Interviewer: A tyrosine stands out on the target, its ring meeting both the first and second helices of a 66-residue minibinder. The target is an ATP-cone domain-containing protein from the Microgenomates group, possibly just one domain of it.

The target sequence is: MDIKVVKRNGKIETFDPEKIIRVLKAAGLDQVEAEKLTAKIINWLNERAKSQVTSLQIRDRVIIEIQKVDRVAAERFISYEKYKDKNYEVNY

The starting binder is: SPIDLSGLTPEEIPFLYMAVEMVEDDGKLTEEHVKYIKKIMKEEGISAKEREEIIKKIREKVKKMQ

A model of the two together, with the target as the first chain:
Amino acid sequence: MDIKVVKRNGKIETFDPEKIIRVLKAAGLDQVEAEKLTAKIINWLNERAKSQVTSLQIRDRVIIEIQKVDRVAAERFISYEKYKDKNYEVNY
Amino acid sequence: SPIDLSGLTPEEIPFLYMAVEMVEDDGKLTEEHVKYIKKIMKEEGISAKEREEIIKKIREKVKKMQ
Repeated sequence: MDIKVVKRNGKIETFDPEKIIRVLKAAGLDQVEAEKLTAKIINWLNERAKSQVTSLQIRDRVIIEIQKVDRVAAERFISYEKYKDKNYEVNY
Repeated sequence: SPIDLSGLTPEEIPFLYMAVEMVEDDGKLTEEHVKYIKKIMKEEGISAKEREEIIKKIREKVKKMQ
């Protein structure tokens, strides 16, 4: 069953593990680390057993996992999430 | 598809992936995106000259993806 992600602006897209991997690499994780963390996100989504998730719920779960493995990557990820929050003012 | 990382140090690679995410989300790499990336580079102690060199590499690699 496809999981749908509800974005901050209400737009809906299908969950894409490759996007998560790329976001984690942008935070500074290497390929192996990014894949391992993405697998944890997938396992968490499956345990929820729901067809929808918000991008903010995914963000909060990523923060939990990334802080365990790489503090610098966690800081970069959080910083970019805040940047996206500010830019959504233009679209509200 | 694989992203070409040639010419980037391990410290520079995350900035390329940051730009890739921005393109995936917004369709192109805007000057506001570049300003944000440079802000992060500056906070990490990268000189103004080196920041411009890195951005040039990033723009070339992003262009090849589009």

Designer: That residue is Tyr80. All structures and binding outcomes here are computed, not measured. Each variant is compared with its parent, the best design so far.

Interviewer: The binder's Pro14, in its first helix, rests on target Ala26 and Gly28. Where does Pro14 to Tyr land?

Designer: Below the parent in predicted binding, with no reliable pose. Tyrosine may be too bulky for this spot.

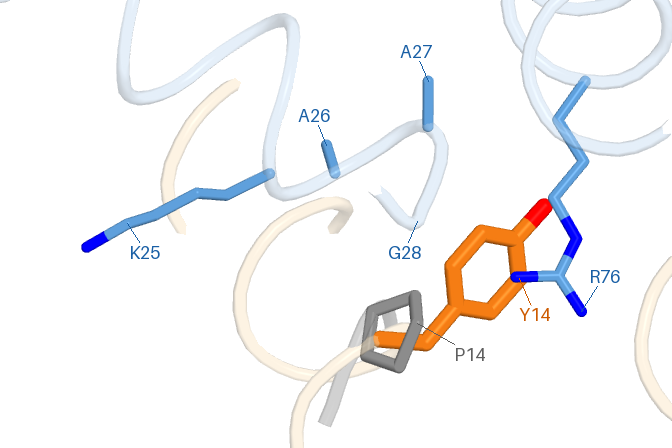
Pro14 to Tyr, overlaid on the parent's pose near target Ala26 and Gly28, with the old side chain gray, the new one orange and target residues blue. Each close-up shows one of several predicted models, with close polar atoms joined by dashes; some don't hold up in repeat predictions, and the text doesn't count them.

Interviewer: Binder His33, in the second helix, grazes target Tyr83. Does His33 to Asn disrupt association?

Designer: No, predicted association improves, and this becomes the parent. Asn33 hydrogen-bonds to Tyr83, which probably helps. Binder Glu21 also gains a salt bridge to target Lys19, and binder Tyr36 a hydrogen bond to the target's Ser79 backbone.

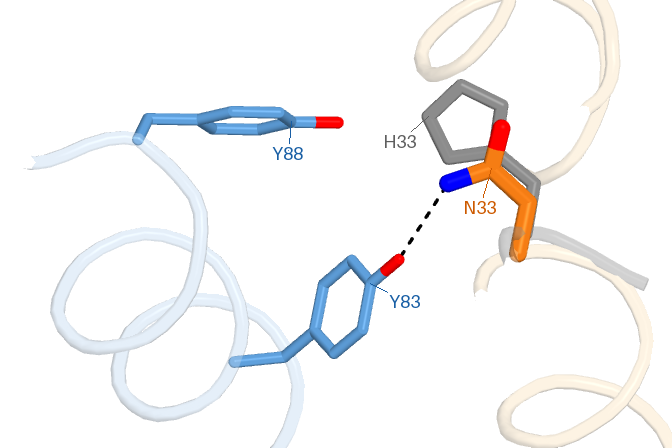
His33 to Asn, beside target Tyr83 and Tyr88.

Interviewer: I'm deciding whether to order Pro14 to Ile, at that contact with target Ala26 and Gly28. Better or worse?

Designer: Far worse; predicted binding drops, and no dependable pose emerges. A branched side chain may fit poorly where proline's compact ring sits.

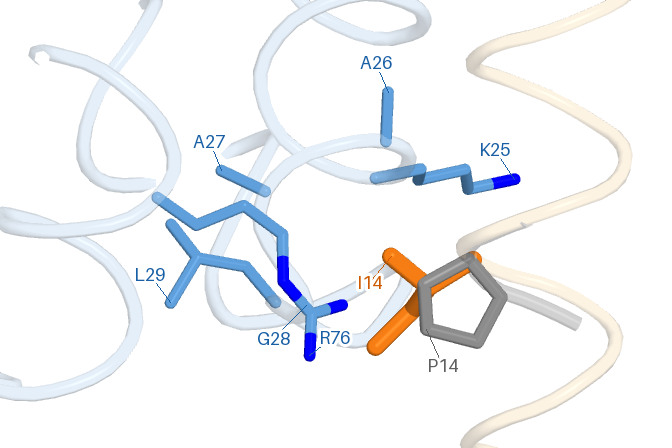
Pro14 to Ile, overlaid on the parent's pose near target Ala26 and Gly28.

Interviewer: Binder Met22 lies against target Tyr80 and Tyr83, while binder Glu44 pairs with target Arg76. Where does Met22 to Phe with Glu44 to Trp land?

Designer: Below the parent in the prediction, with its placement uncertain. Losing the salt bridge or crowding the tyrosines could be responsible, but the changes can't be separated.

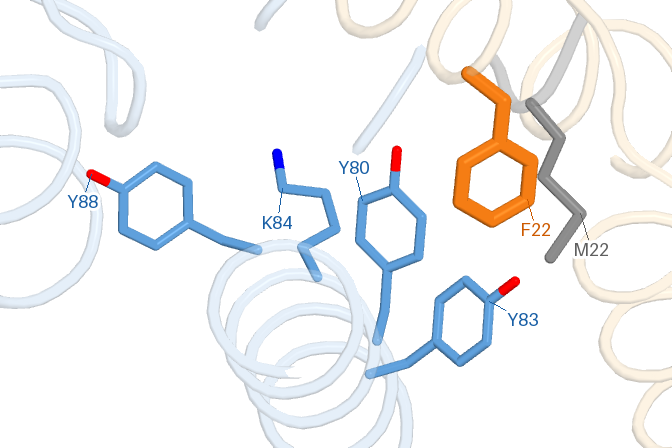
Met22 to Phe, near target Tyr80, Tyr83 and Lys84.

Interviewer: In the binder's first helix, Glu21 pairs with target Lys19 and touches Val23. Does Glu21 to Val disrupt association?

Designer: No, modelled association improves greatly, and the change carries forward. Val21 nestles against target Arg22, Val23 and Tyr80. This patch probably prefers a small hydrophobic group to a carboxylate, which is costly to take out of water.

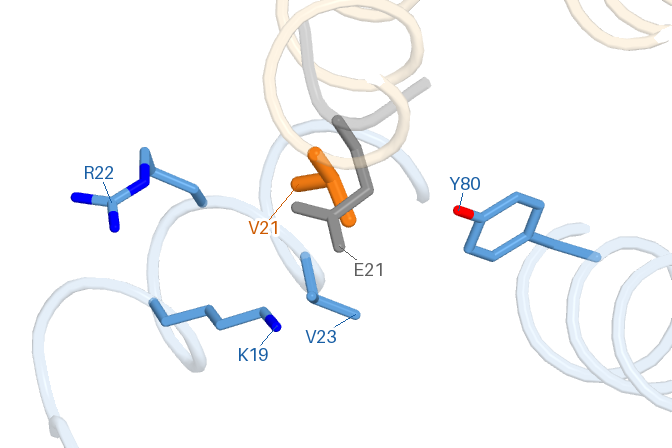
Glu21 to Val, among target Lys19, Arg22, Val23 and Tyr80.

Interviewer: Binder Phe15 has no lasting target contact, and Asn33 hydrogen-bonds to target Tyr83. Does Phe15 to Trp with Asn33 to His bind better or worse?

Designer: Better, by prediction, so both enter the parent. Trp15 lies against target Arg76, and binder Tyr36 regains a bond to the target's Ser79 backbone, lost when Val21 came in. His33 only skims Tyr83, and binder Met22 loses that tyrosine. The broad indole against arginine plausibly supplies the gain, though neither change is tested alone here.

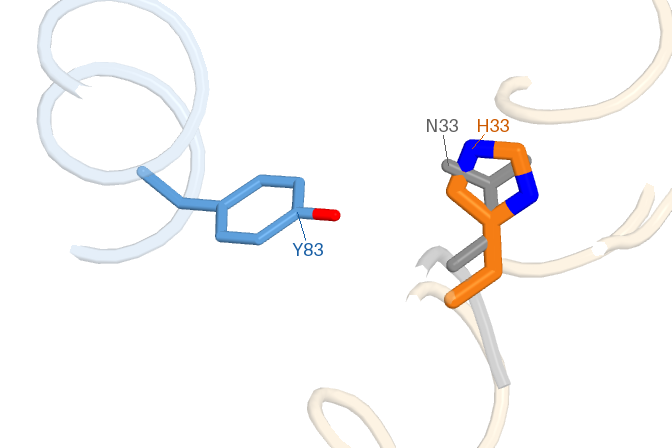
Asn33 to His, beside target Tyr83.

Interviewer: Glu32, in the binder's second helix, brushes target Tyr83. Where does Glu32 to Gly land?

Designer: On par in predicted binding, so the parent stays. Glycine also brushes Tyr83, while binder Tyr36 loses its Ser79 backbone bond. The glutamate seems to contribute little.

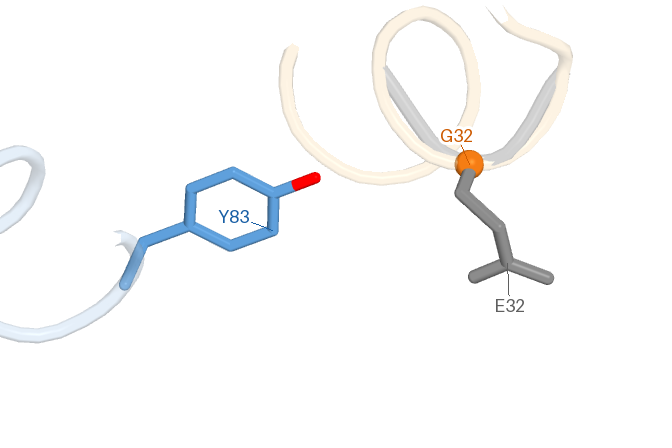
Glu32 to Gly, near target Tyr83.

Interviewer: Binder Tyr36 leans on target Tyr80 and Tyr83, and hydrogen-bonds to Ser79 and the backbones of Ser79 and Tyr80. Does Tyr36 to Phe disrupt association?

Designer: No, computed association is essentially unaffected, and the parent keeps tyrosine. Phenylalanine loses the hydrogen bonds but sits against Ser79, Tyr80 and Tyr83, suggesting that the ring matters more than the hydroxyl.

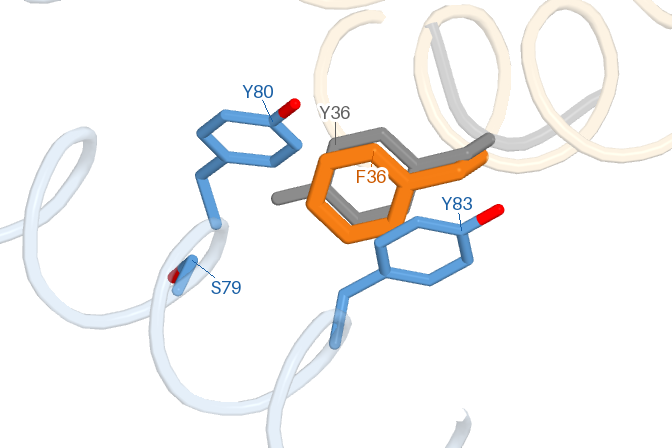
Tyr36 to Phe, with target Ser79, Tyr80 and Tyr83.

Interviewer: Suppose I order Tyr36 to Phe together with Lys64 to Glu, at a third-helix position with no regular target contact. Better or worse?

Designer: Neither; expected binding is about the same, and the pair isn't kept. Phe36 packs as before, and Glu64 finds no partner, which probably makes the charge reversal harmless.

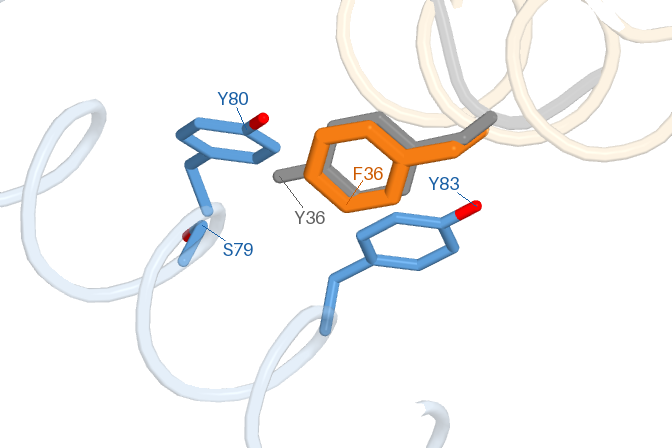
Tyr36 to Phe in the paired variant, with target Ser79, Tyr80 and Tyr83.

Interviewer: Binder Ala48, also in the third helix, is off the interface. Where does Ala48 to Lys land?

Designer: Level with the parent in the prediction, so alanine stays. The lysine apparently has nothing on the target to hold.

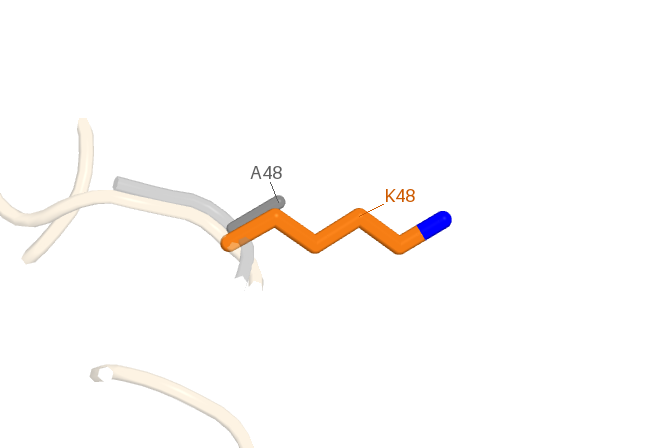
Ala48 to Lys, with no target residue close enough to draw.

Interviewer: Binder Lys63 likewise lacks a stable target contact. Does Lys63 to Ala disrupt association?

Designer: No, modelled association is much the same, and the parent stands. Alanine doesn't engage the target either, so trimming this side chain seems to cost nothing.

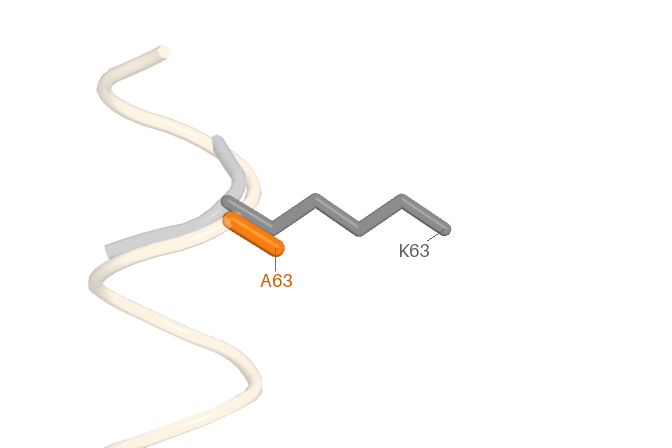
Lys63 to Ala, with no target residue in drawing range.

Interviewer: Ser1 sits in the binder's opening loop, without a persistent target contact. Would Ser1 to Lys bind better or worse?

Designer: Worse; predicted binding drops. Lysine makes no lasting contact either, so the contacts don't explain this result.

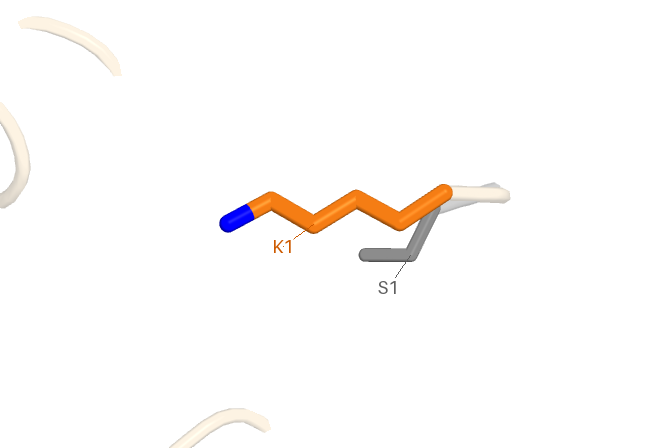
Ser1 to Lys, with no target residue near enough to show.

Interviewer: Where does Pro14 to Gln land, replacing the ring that meets target Ala26 and Gly28?

Designer: Far below the parent in computed binding. Glutamine keeps those contacts and hydrogen-bonds to target Arg76, but binder Trp15 loses that arginine, and Tyr36 its Ser79 backbone bond. With tyrosine and isoleucine also faring poorly, proline's compact, rigid shape is probably what counts.

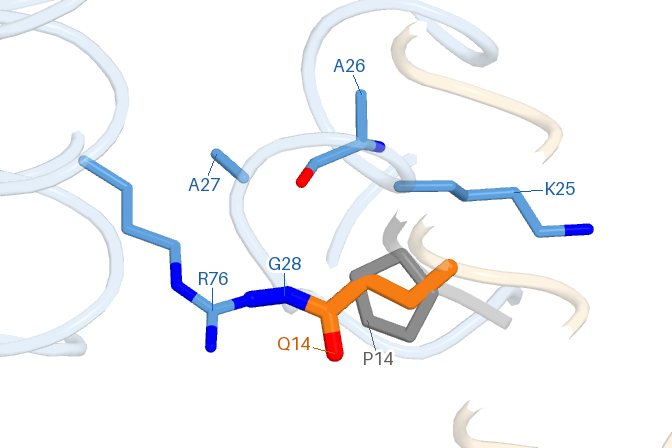
Pro14 to Gln, near target Ala26, Gly28 and Arg76.

Interviewer: Binder Tyr17 lies across target Arg22, Lys25 and Ala26, hydrogen-bonding to Lys25. Does Tyr17 to Asp disrupt association?

Designer: Yes, severely, in the prediction. Aspartate reaches Arg22 and Ala26 but not Lys25. Binder Ile3 and Val20 now touch Arg22, while Pro14 and Trp15 lose their packing. Even among basic neighbours, a short acid apparently can't replace the ring's broad surface.

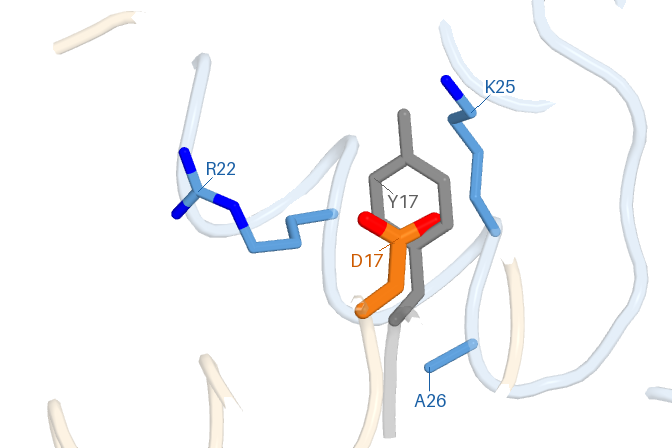
Tyr17 to Asp, beside target Arg22, Lys25 and Ala26.

Interviewer: What about ordering Tyr36 to Glu, where the binder meets target Ser79, Tyr80 and Tyr83? Better or worse?

Designer: Far worse in predicted binding. Glu36 touches and hydrogen-bonds to Tyr83 alone, and the pose shifts. Binder Pro14 and Trp15 lose their contacts, while Ile3, Ile13 and Tyr17 meet target Ala26, Arg76 and Val23, respectively. Since phenylalanine is tolerated, the likely cause is trading an aromatic ring for a charge.

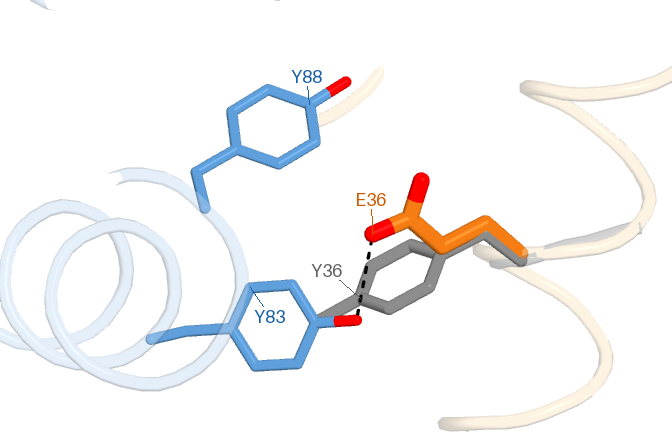
Tyr36 to Glu, with the parent overlaid on the new pose near target Tyr83 and Tyr88.

Interviewer: Where does Glu32 to Gln land, given that glutamate's glancing contact with target Tyr83?

Designer: On par in modelled binding, and it isn't adopted. Glutamine hydrogen-bonds to target Asn87, but such a peripheral bond may merely replace one with water.

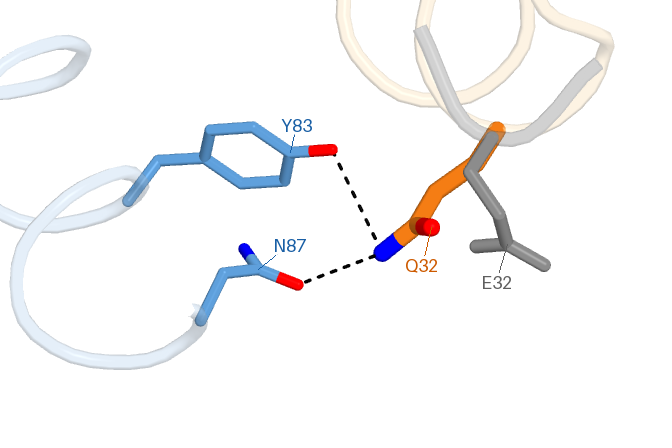
Glu32 to Gln, near target Tyr83 and Asn87.

Interviewer: Binder Pro14 and Tyr17 together cover target Arg22, Lys25, Ala26 and Gly28. Does Pro14 to Ile with Tyr17 to Phe disrupt association?

Designer: Yes, predicted association falls sharply, leaving no trustworthy pose. Isoleucine alone is very damaging in an earlier parent and may account for this, so the value of Tyr17's hydroxyl remains unknown.

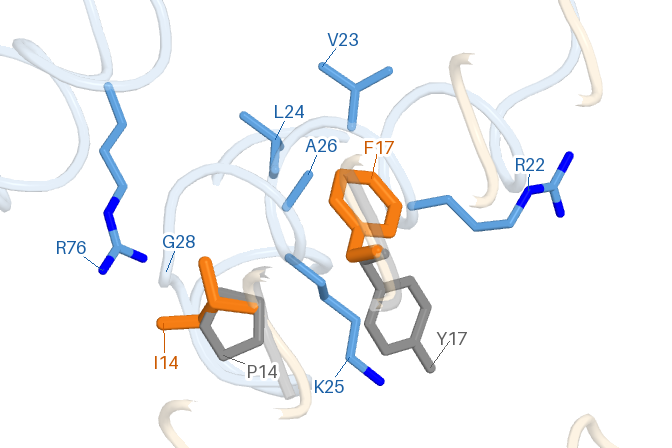
Pro14 to Ile and Tyr17 to Phe, overlaid on the parent's pose near target Arg22, Lys25, Ala26 and Gly28.

Interviewer: Which design comes out best overall?

Designer: The one carrying Phe15 to Trp and Glu21 to Val, with histidine restored at position 33. It is predicted to bind far better than the start, and its interface is modelled with confidence.

Its sequence is: SPIDLSGLTPEEIPWLYMAVVMVEDDGKLTEEHVKYIKKIMKEEGISAKEREEIIKKIREKVKKMQ

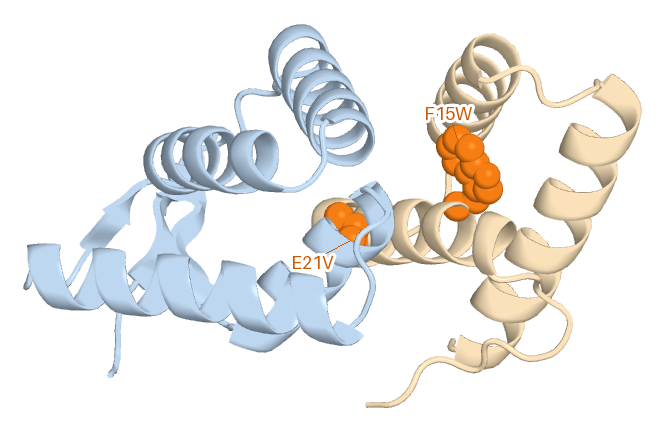
The final complex, with the target pale blue, the binder pale orange and side chains that differ from the start as orange spheres.

Interviewer: What does this target want from a binder?

Designer: The predictions favor a first helix with compact Pro14 against target Ala26 and Gly28, tyrosine at 17 across Arg22, Lys25 and Ala26, and small, hydrophobic Val21 against Arg22 and Val23. Tryptophan at 15 over target Arg76 looks useful, though its effect isn't isolated. On the second helix, position 36 calls for an aromatic ring, tyrosine or phenylalanine, against target Tyr80 and Tyr83.

Around these, the favored design keeps Met22 on target Tyr80 and matches binder acids to target bases: Glu24 with Arg22, Asp25 with Lys7 and Lys19, and Glu44 with Arg76. None of these is tested alone. The predictions argue against replacing Pro14, introducing aromatics at 22 and 44 together, placing lysine at position 1, or putting acids at 17, 21 or 36, where packing appears to matter more than charge.